# Side-chain changes in a nanobody against an anti-sigma factor antagonist

The target is an anti-sigma factor antagonist from Solirubrobacter: MAAIERFSTASRRIGETTHIEVHGELDCSTVPWLEGRMDAVLHDGHGPVVLDLSDLRFMDVSGLRLAVRLKARAQLHGVDLSLMEGPAPVERVFELTGMRPYVPRTARR

The starting nanobody, numbered sequentially like the target, is: QVQLVESGGGLVQAGGSLRLSCAASGSSGRFIEMGWYRQAPGKQRELVAAILGGLPPEYADSVKGRFTLSRDNAKNTVYLQMNSLKPEDTAVYYCNVFSSNAYWGQGTQVTVSS

Nothing here is measured in the lab: the structures are computed, and each outcome rests on how a prediction model scores the interface.

## Trial 1: S99G

Ser99, in the binder's CDR3, only grazes the target's Tyr102. With glycine there, the design is predicted to bind worse. The faint contact persists, so contacts do not explain the loss; added loop flexibility might. The starting design remains the baseline, the best design so far.

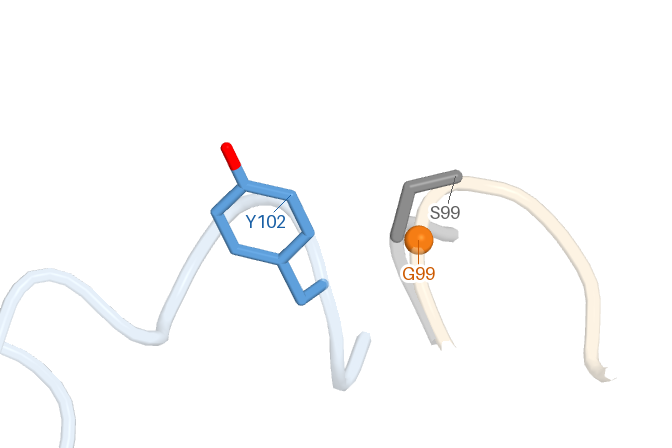
S99G near the target's Tyr102, with the old side chain gray, the new one orange and target residues blue. These views use one predicted model apiece and draw its polar contacts as dashes; the text goes by what most predictions agree on, which may be fewer bonds.

## Trial 2: L55I + E58N

In CDR2, Leu55 and Glu58 both rest against the target's Arg65, and Glu58 forms salt bridges with Arg65 and Arg69. The pair is predicted to diminish binding sharply. No reliable pose emerges. Losing the charge that complements two arginines is a plausible cause, though Ile55 may contribute.

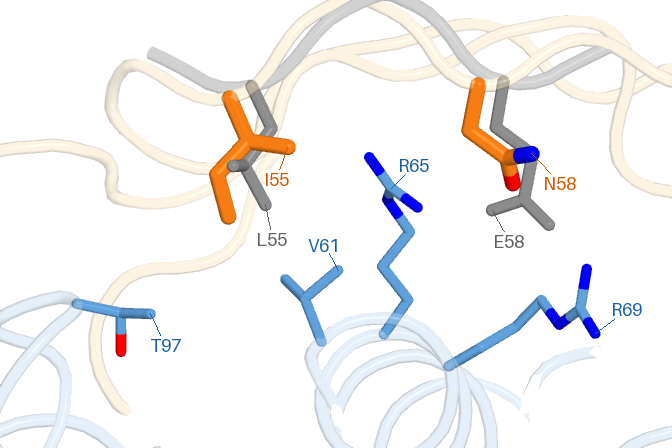
E58N and L55I with the target's Val61, Arg65, Arg69 and Thr97.

## Trial 3: E33Y + A102V

Glu33 in CDR1 lies against the target's Val68. Ala102 in CDR3 touches the target's Ala72 and hydrogen-bonds through its backbone to Gln75. This variant is predicted to bind better and becomes the baseline.

Tyr33 keeps the Val68 contact, Val102 packs against Ala72 and Gln75, and the binder's Trp104 gains a hydrogen bond to Gln75. An aromatic ring probably suits a valine better than a carboxylate does, and Val102 adds nonpolar surface, but neither change is isolated.

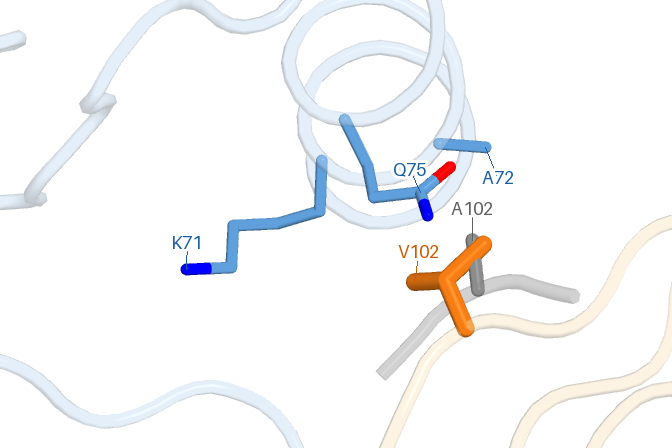
A102V with the target's Lys71, Ala72 and Gln75.

## Trial 4: I32M + Y33L + L55E

The binder's Ile32 contacts the target's Met99 and Tyr102, Tyr33 covers Val68, and Leu55 meets Val61 and Arg65. By the model, the variant is far less likely to bind, and its placement is uncertain. A charge beside Val61 or reshaped CDR1 packing could be responsible.

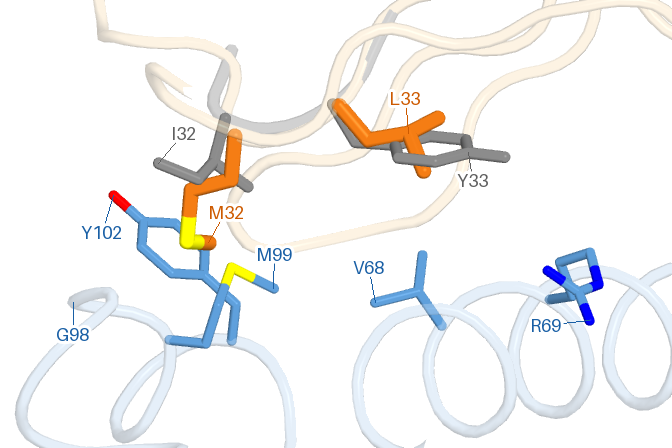
I32M and Y33L, laid onto the baseline's pose, with the target's Val68, Arg69, Gly98, Met99 and Tyr102.

## Trial 5: L52W

Leu52 in CDR2 sits among the target's Leu64, Arg65, Val68 and Met99. Tryptophan is far inferior by the score. It reaches the same residues, while the binder's Phe98 trades its contact with the target's Tyr102 for Ala72. The large indole probably fits this mostly hydrophobic patch poorly and disturbs neighboring packing.

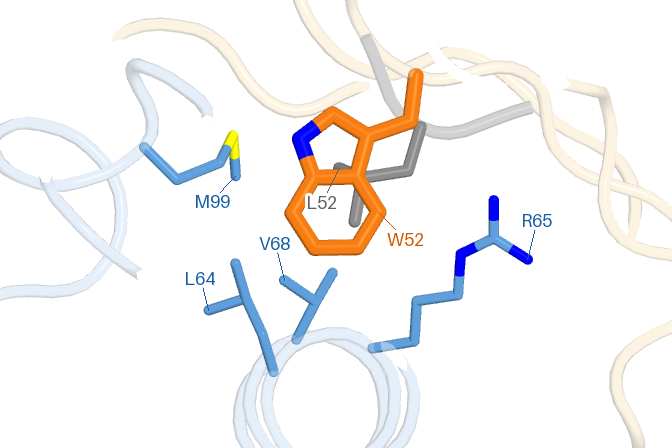
L52W among the target's Leu64, Arg65, Val68 and Met99.

## Trial 6: I32T + P57L

Ile32 leans on the target's Met99 and Tyr102, while Pro57 in CDR2 brushes Arg65. Together the changes are predicted to diminish binding. Both positions keep their partners, but the binder's framework Arg45 loses a backbone hydrogen bond to the target's Arg73. A hydroxyl may suit the nonpolar patch poorly, or CDR2 may miss proline's rigidity.

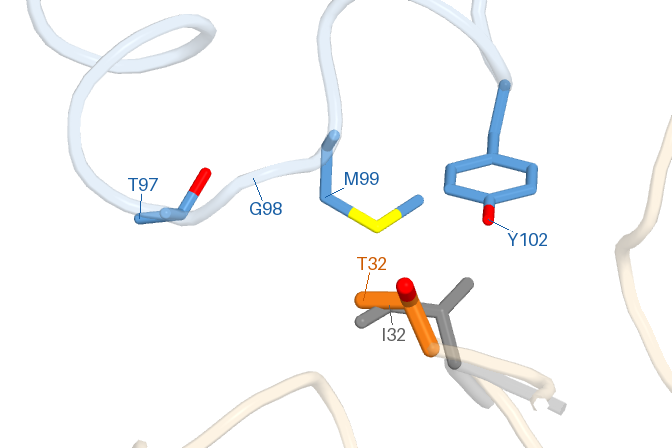
I32T with the target's Thr97, Gly98, Met99 and Tyr102.

## Trial 7: R30K

Arg30 in CDR1 makes only glancing contact with the target's Tyr102. Lysine leaves predicted binding about the same, and the baseline stands. The new residue is just as peripheral and keeps the charge, which likely explains the tolerance.

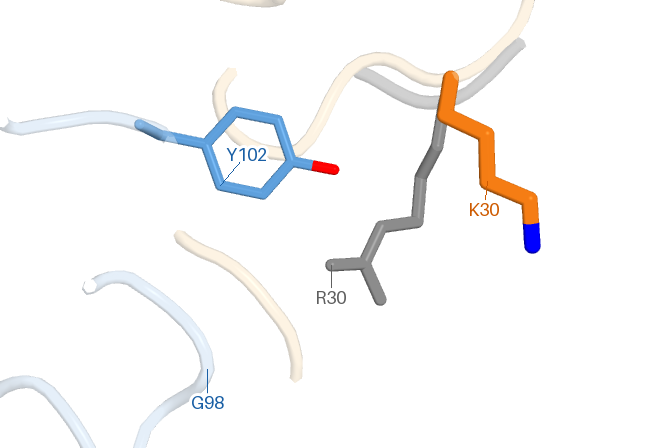
R30K near the target's Gly98 and Tyr102.

## Trial 8: Y33R + L55D + N96L

Tyr33 contacts the target's Val68, Leu55 contacts Val61 and Arg65, and Asn96 in CDR3 just reaches Ala72. The combination is predicted to bind much worse, with no dependable pose. Two charges now replace side chains that covered valines, and Arg33 may also be repelled by the target's arginines. The separate effects are unknown.

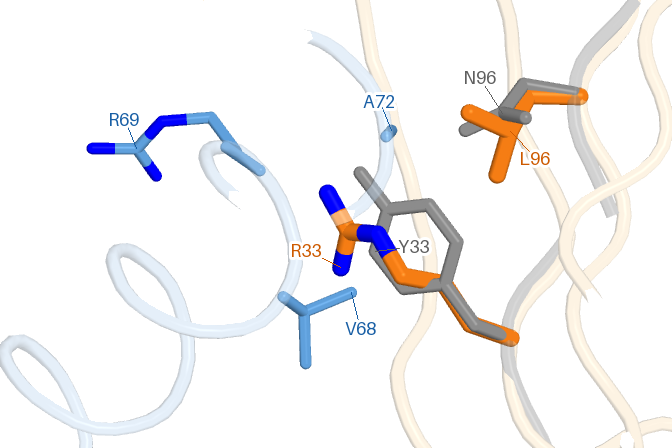
Y33R and N96L, laid onto the baseline's pose, with the target's Val68, Arg69 and Ala72.

## Trial 9: R30M + L55I

Arg30 skims the target's Tyr102, and Leu55 lies against Val61 and Arg65. The result is inferior by the score. Met30 remains marginal, while Ile55 keeps Val61 but exchanges Arg65 for the target's Thr97. Isoleucine's earlier branching may steer it away from the arginine, although Met30 could share the cost.

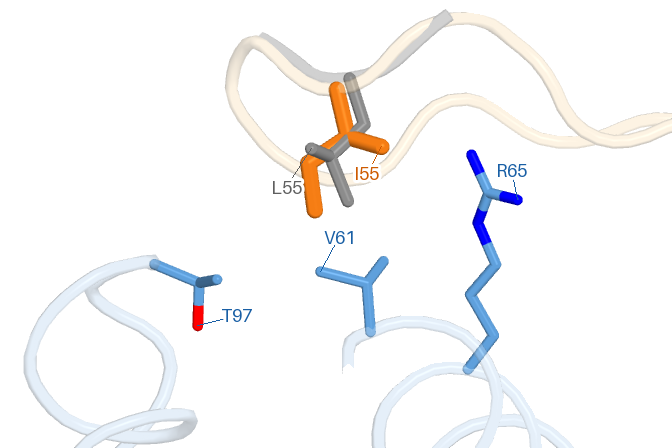
L55I with the target's Val61, Arg65 and Thr97.

## Trial 10: S100Y

Ser100 in CDR3 scarcely reaches the target's Tyr102. Tyrosine is predicted to boost binding, and this design becomes the baseline. The new ring packs against the target's Pro101 and Tyr102. Aromatic rings pair well with both proline and tyrosine, so this single change probably helps by covering surface that serine left open.

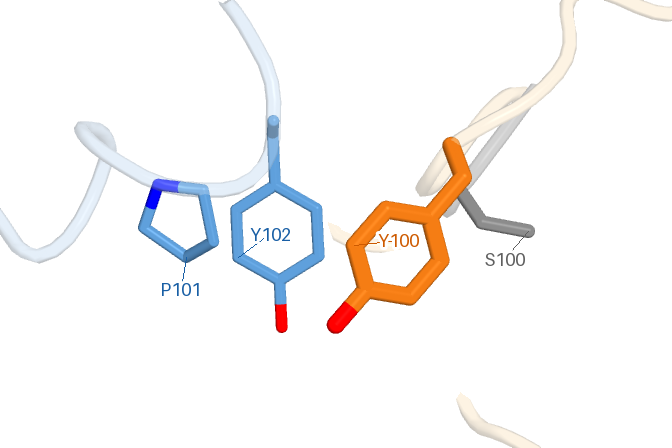
S100Y with the target's Pro101 and Tyr102.

## Trial 11: E58Y

The binder's Glu58 pairs with the target's Arg65 and Arg69. With tyrosine in its place, the design is much less likely to bind, by the model, and no trustworthy pose is found. Tyrosine can stack on arginine but cannot form a salt bridge, which suggests that the charge helps anchor CDR2.

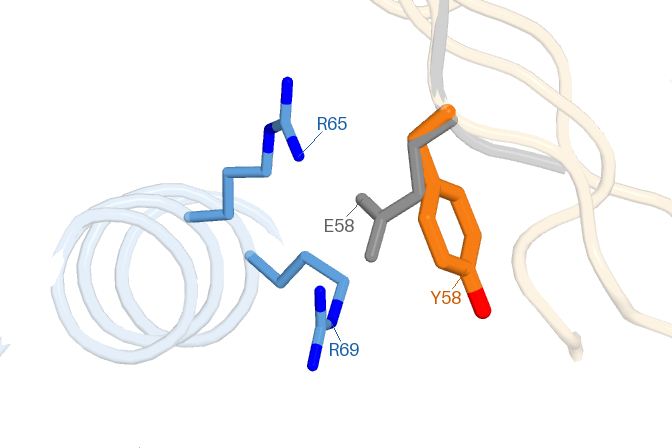
E58Y with the target's Arg65 and Arg69.

## Trial 12: P56W + F98I

Pro56 in CDR2 hydrogen-bonds through its backbone to the target's Arg65, and Phe98 in CDR3 contacts Val68, Lys71 and Tyr102. Predicted binding is essentially unchanged, so neither change is kept.

Trp56 preserves the bond, which needs no particular side chain. Ile98 touches the target only lightly, while the binder's Tyr100 gains a backbone hydrogen bond to the target's Lys71. Gains and losses may cancel.

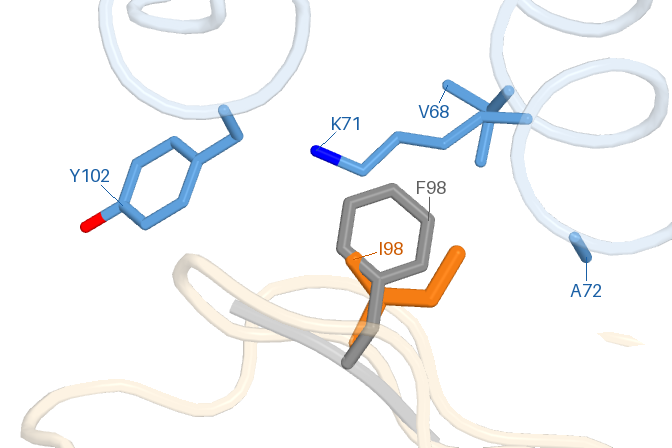
F98I with the target's Val68, Lys71, Ala72 and Tyr102.

## Trial 13: R30K + I32V + F98Q

Arg30 has no consistent target contact in this baseline. Ile32 meets the target's Met99 and Tyr102, and Phe98 meets Val68, Lys71 and Tyr102. The variant is superior by the score, and all three changes carry forward.

Val32 keeps isoleucine's partners, and Lys30 grazes Tyr102. Gln98 hydrogen-bonds to the backbone of the target's Val68, and the backbones of the binder's Ser99 and Tyr100 both bond to Lys71. A slimmer, polar residue at 98 may let CDR3 settle against the helix. R30K alone was neutral earlier, but the credit cannot be divided with certainty.

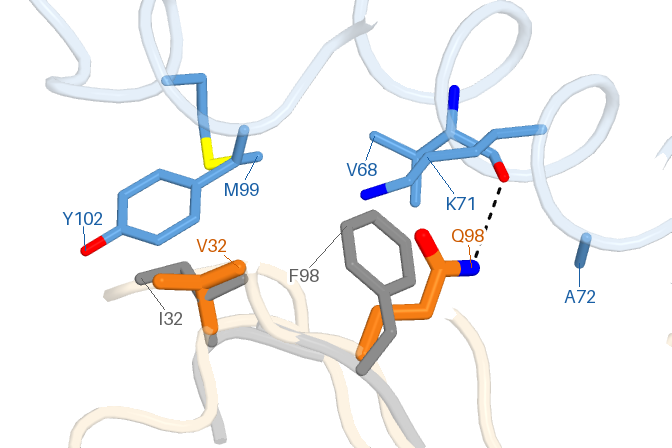
F98Q and I32V with the target's Val68, Lys71, Ala72, Met99 and Tyr102.

## Trial 14: K30R + Q98R

Lys30 lightly touches the target's Tyr102, and Gln98 bonds to the backbone of Val68. The two arginines are predicted to diminish binding greatly. Arg98 bonds to the target's Tyr102 backbone instead, and the binder's Ser99 and Tyr100 lose their bonds to Lys71. Since lysine and arginine were interchangeable at 30 earlier, the likelier cause is a long, positive side chain at 98, near Lys71.

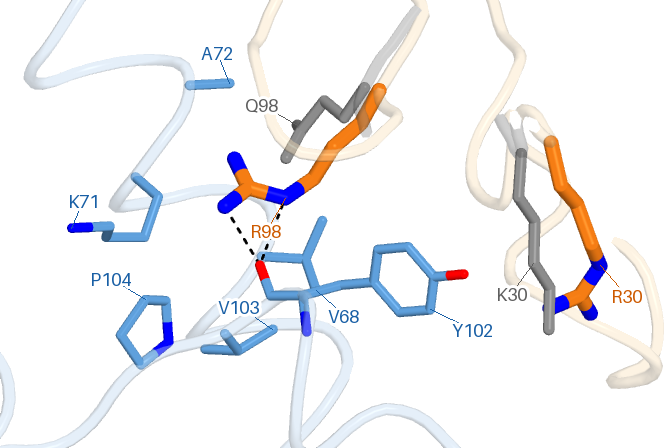
Q98R and K30R with the target's Val68, Lys71, Ala72, Tyr102, Val103 and Pro104.

## Trial 15: K30F + V32S + V102H

Lys30 grazes the target's Tyr102, Val32 contacts Met99 and Tyr102, and the binder's Val102 rests on Lys71, Ala72 and Gln75. This design is predicted to bind far worse.

Phe30 now packs against Tyr102, and Ser32 keeps valine's partners. His102 bonds to the target's Val68 backbone, while Gln98 loses that bond and both CDR3 backbone bonds to Lys71 disappear. Histidine may displace the glutamine, and serine offers less nonpolar surface. New contacts need not repay the ones they disrupt.

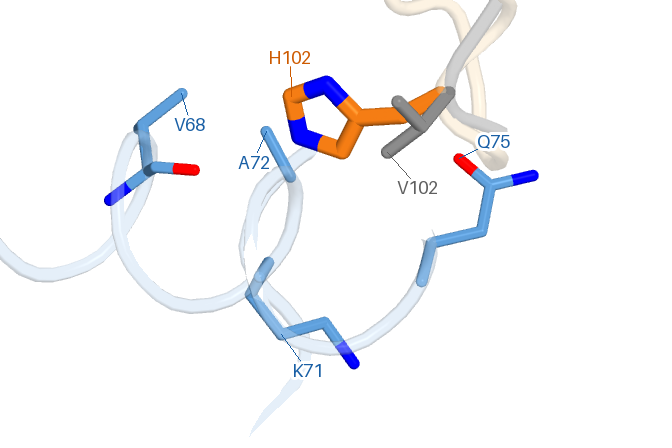
V102H with the target's Val68, Lys71, Ala72 and Gln75.

## Trial 16: E58N + S99A + N101L

Glu58 forms salt bridges with the target's Arg65 and Arg69. In CDR3, Ser99 bonds through its backbone to Lys71, which Asn101 barely reaches. The model rates this variant less likely to bind.

Asn58 still touches Arg65 but forms no salt bridge. Ala99 keeps the backbone bond, Leu101 finds no steady partner, and the binder's Tyr100 comes off the target's Pro101 and Tyr102. Either the lost charge or the lost ring packing could account for the decline.

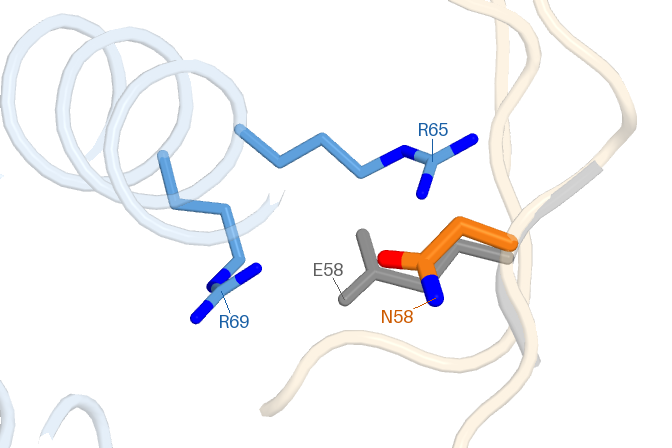
E58N with the target's Arg65 and Arg69.

## Trial 17: L55T + Q98K + V102L

Leu55 contacts the target's Arg65, Gln98 bonds to the Val68 backbone, and the binder's Val102 meets Lys71, Ala72 and Gln75. By the score, the variant is inferior.

Thr55 hydrogen-bonds to Arg65, and Leu102 stays on Lys71 and Ala72. Lys98 turns to the target's Tyr102 backbone, and the CDR3 backbone bonds to Lys71 vanish. The resemblance to Arg98 suggests that a positive residue here unsettles the loop, though the other changes may matter too.

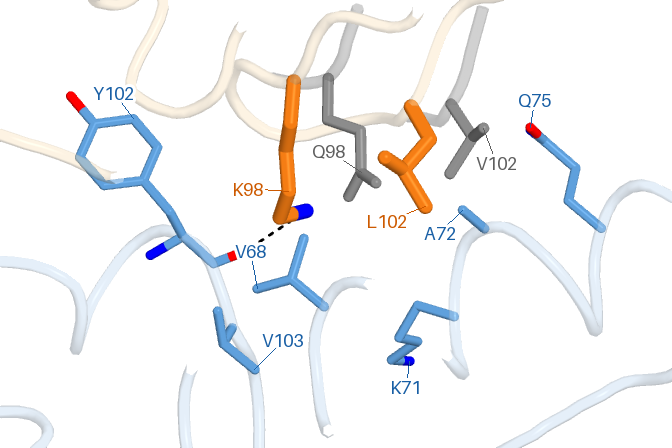
V102L and Q98K with the target's Val68, Lys71, Ala72, Gln75, Tyr102 and Val103.

## Trial 18: E58Y

Glu58 bridges the target's Arg65 and Arg69, as in trial 11, but the baseline now includes R30K + I32V + F98Q. Tyrosine is predicted to bind worse, though by a smaller margin than before. This time a pose holds, with Tyr58 against Arg65 and no salt bridges. The added CDR3 hydrogen bonds may cushion the loss.

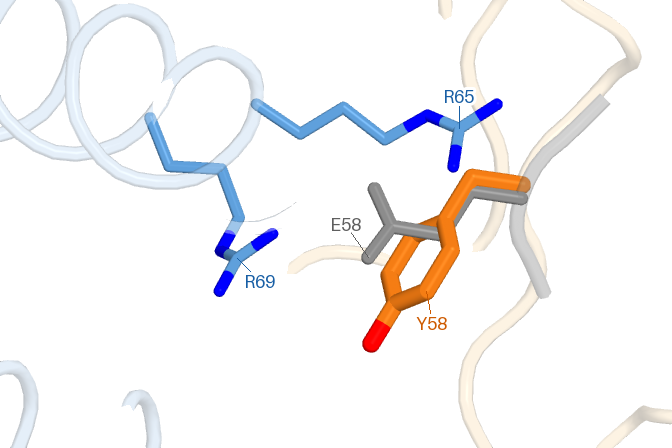
E58Y beside the target's Arg65 and Arg69.

## Trial 19: L52E + S99A

Leu52 nestles among the target's Leu64, Arg65, Val68 and Met99, and the binder's Ser99 bonds through its backbone to Lys71. The pair makes binding far less likely, by the model.

Ala99 retains its bond, but Glu52 hardly touches the patch. The binder's Glu58 also loses its salt bridge to Arg65, and Gln98 its bond to Val68. A carboxylate on this hydrophobic surface is the probable cause, although S99A is never tested alone.

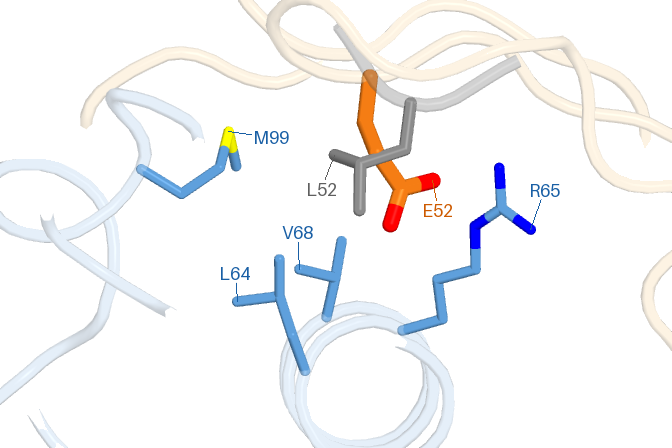
L52E with the target's Leu64, Arg65, Val68 and Met99.

## The resulting design

The best design is the one from trial 13, carrying R30K + I32V + E33Y + F98Q + S100Y + A102V. It is predicted to bind far better than the start, with a confidently modelled interface.

Its sequence is: QVQLVESGGGLVQAGGSLRLSCAASGSSGKFVYMGWYRQAPGKQRELVAAILGGLPPEYADSVKGRFTLSRDNAKNTVYLQMNSLKPEDTAVYYCNVQSYNVYWGQGTQVTVSS

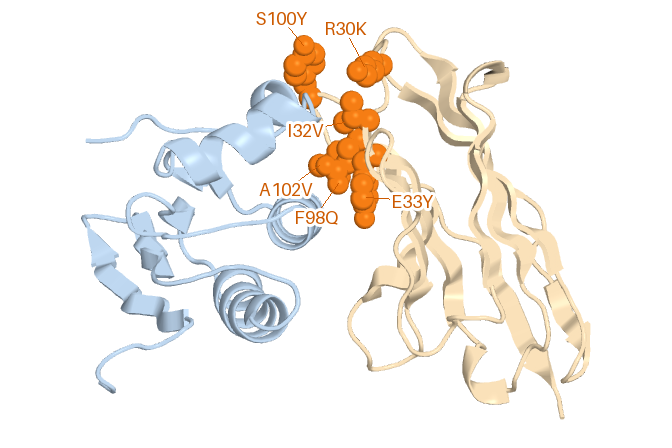
The whole final complex, with the target pale blue, the binder pale orange and side chains that differ from the start as orange spheres.

## What the target wants from a binder

The predictions favor close-fitting nonpolar cover on the target's helices. Leucine at binder position 52 suits the Leu64, Val68 and Met99 patch. Valine or isoleucine at 32 meets Met99 and Tyr102, Tyr33 covers Val68, and Leu55 lies along Arg65. Negative charge is favored at 58, where glutamate pairs with Arg65 and Arg69.

In CDR3, the predictions favor a tyrosine at 100 against the target's Pro101 and Tyr102. They also favor a neutral glutamine at 98, accompanied by backbone bonds to Lys71, and a compact valine at 102, though both arrive with other changes. The binder's framework contributes too, with Gln44, Arg45, Leu47 and Trp104 engaging the target's stretch from Arg69 to Leu76.

By the model, avoid tryptophan at 52, glycine at 99 and loss of the charge at 58. Combined changes also argue against acids at 52 or 55, hydroxyl side chains at 32 and positive residues at 98. The target displays several positive charges, but the predictions support an acid only where it pairs with them without sacrificing hydrophobic contact.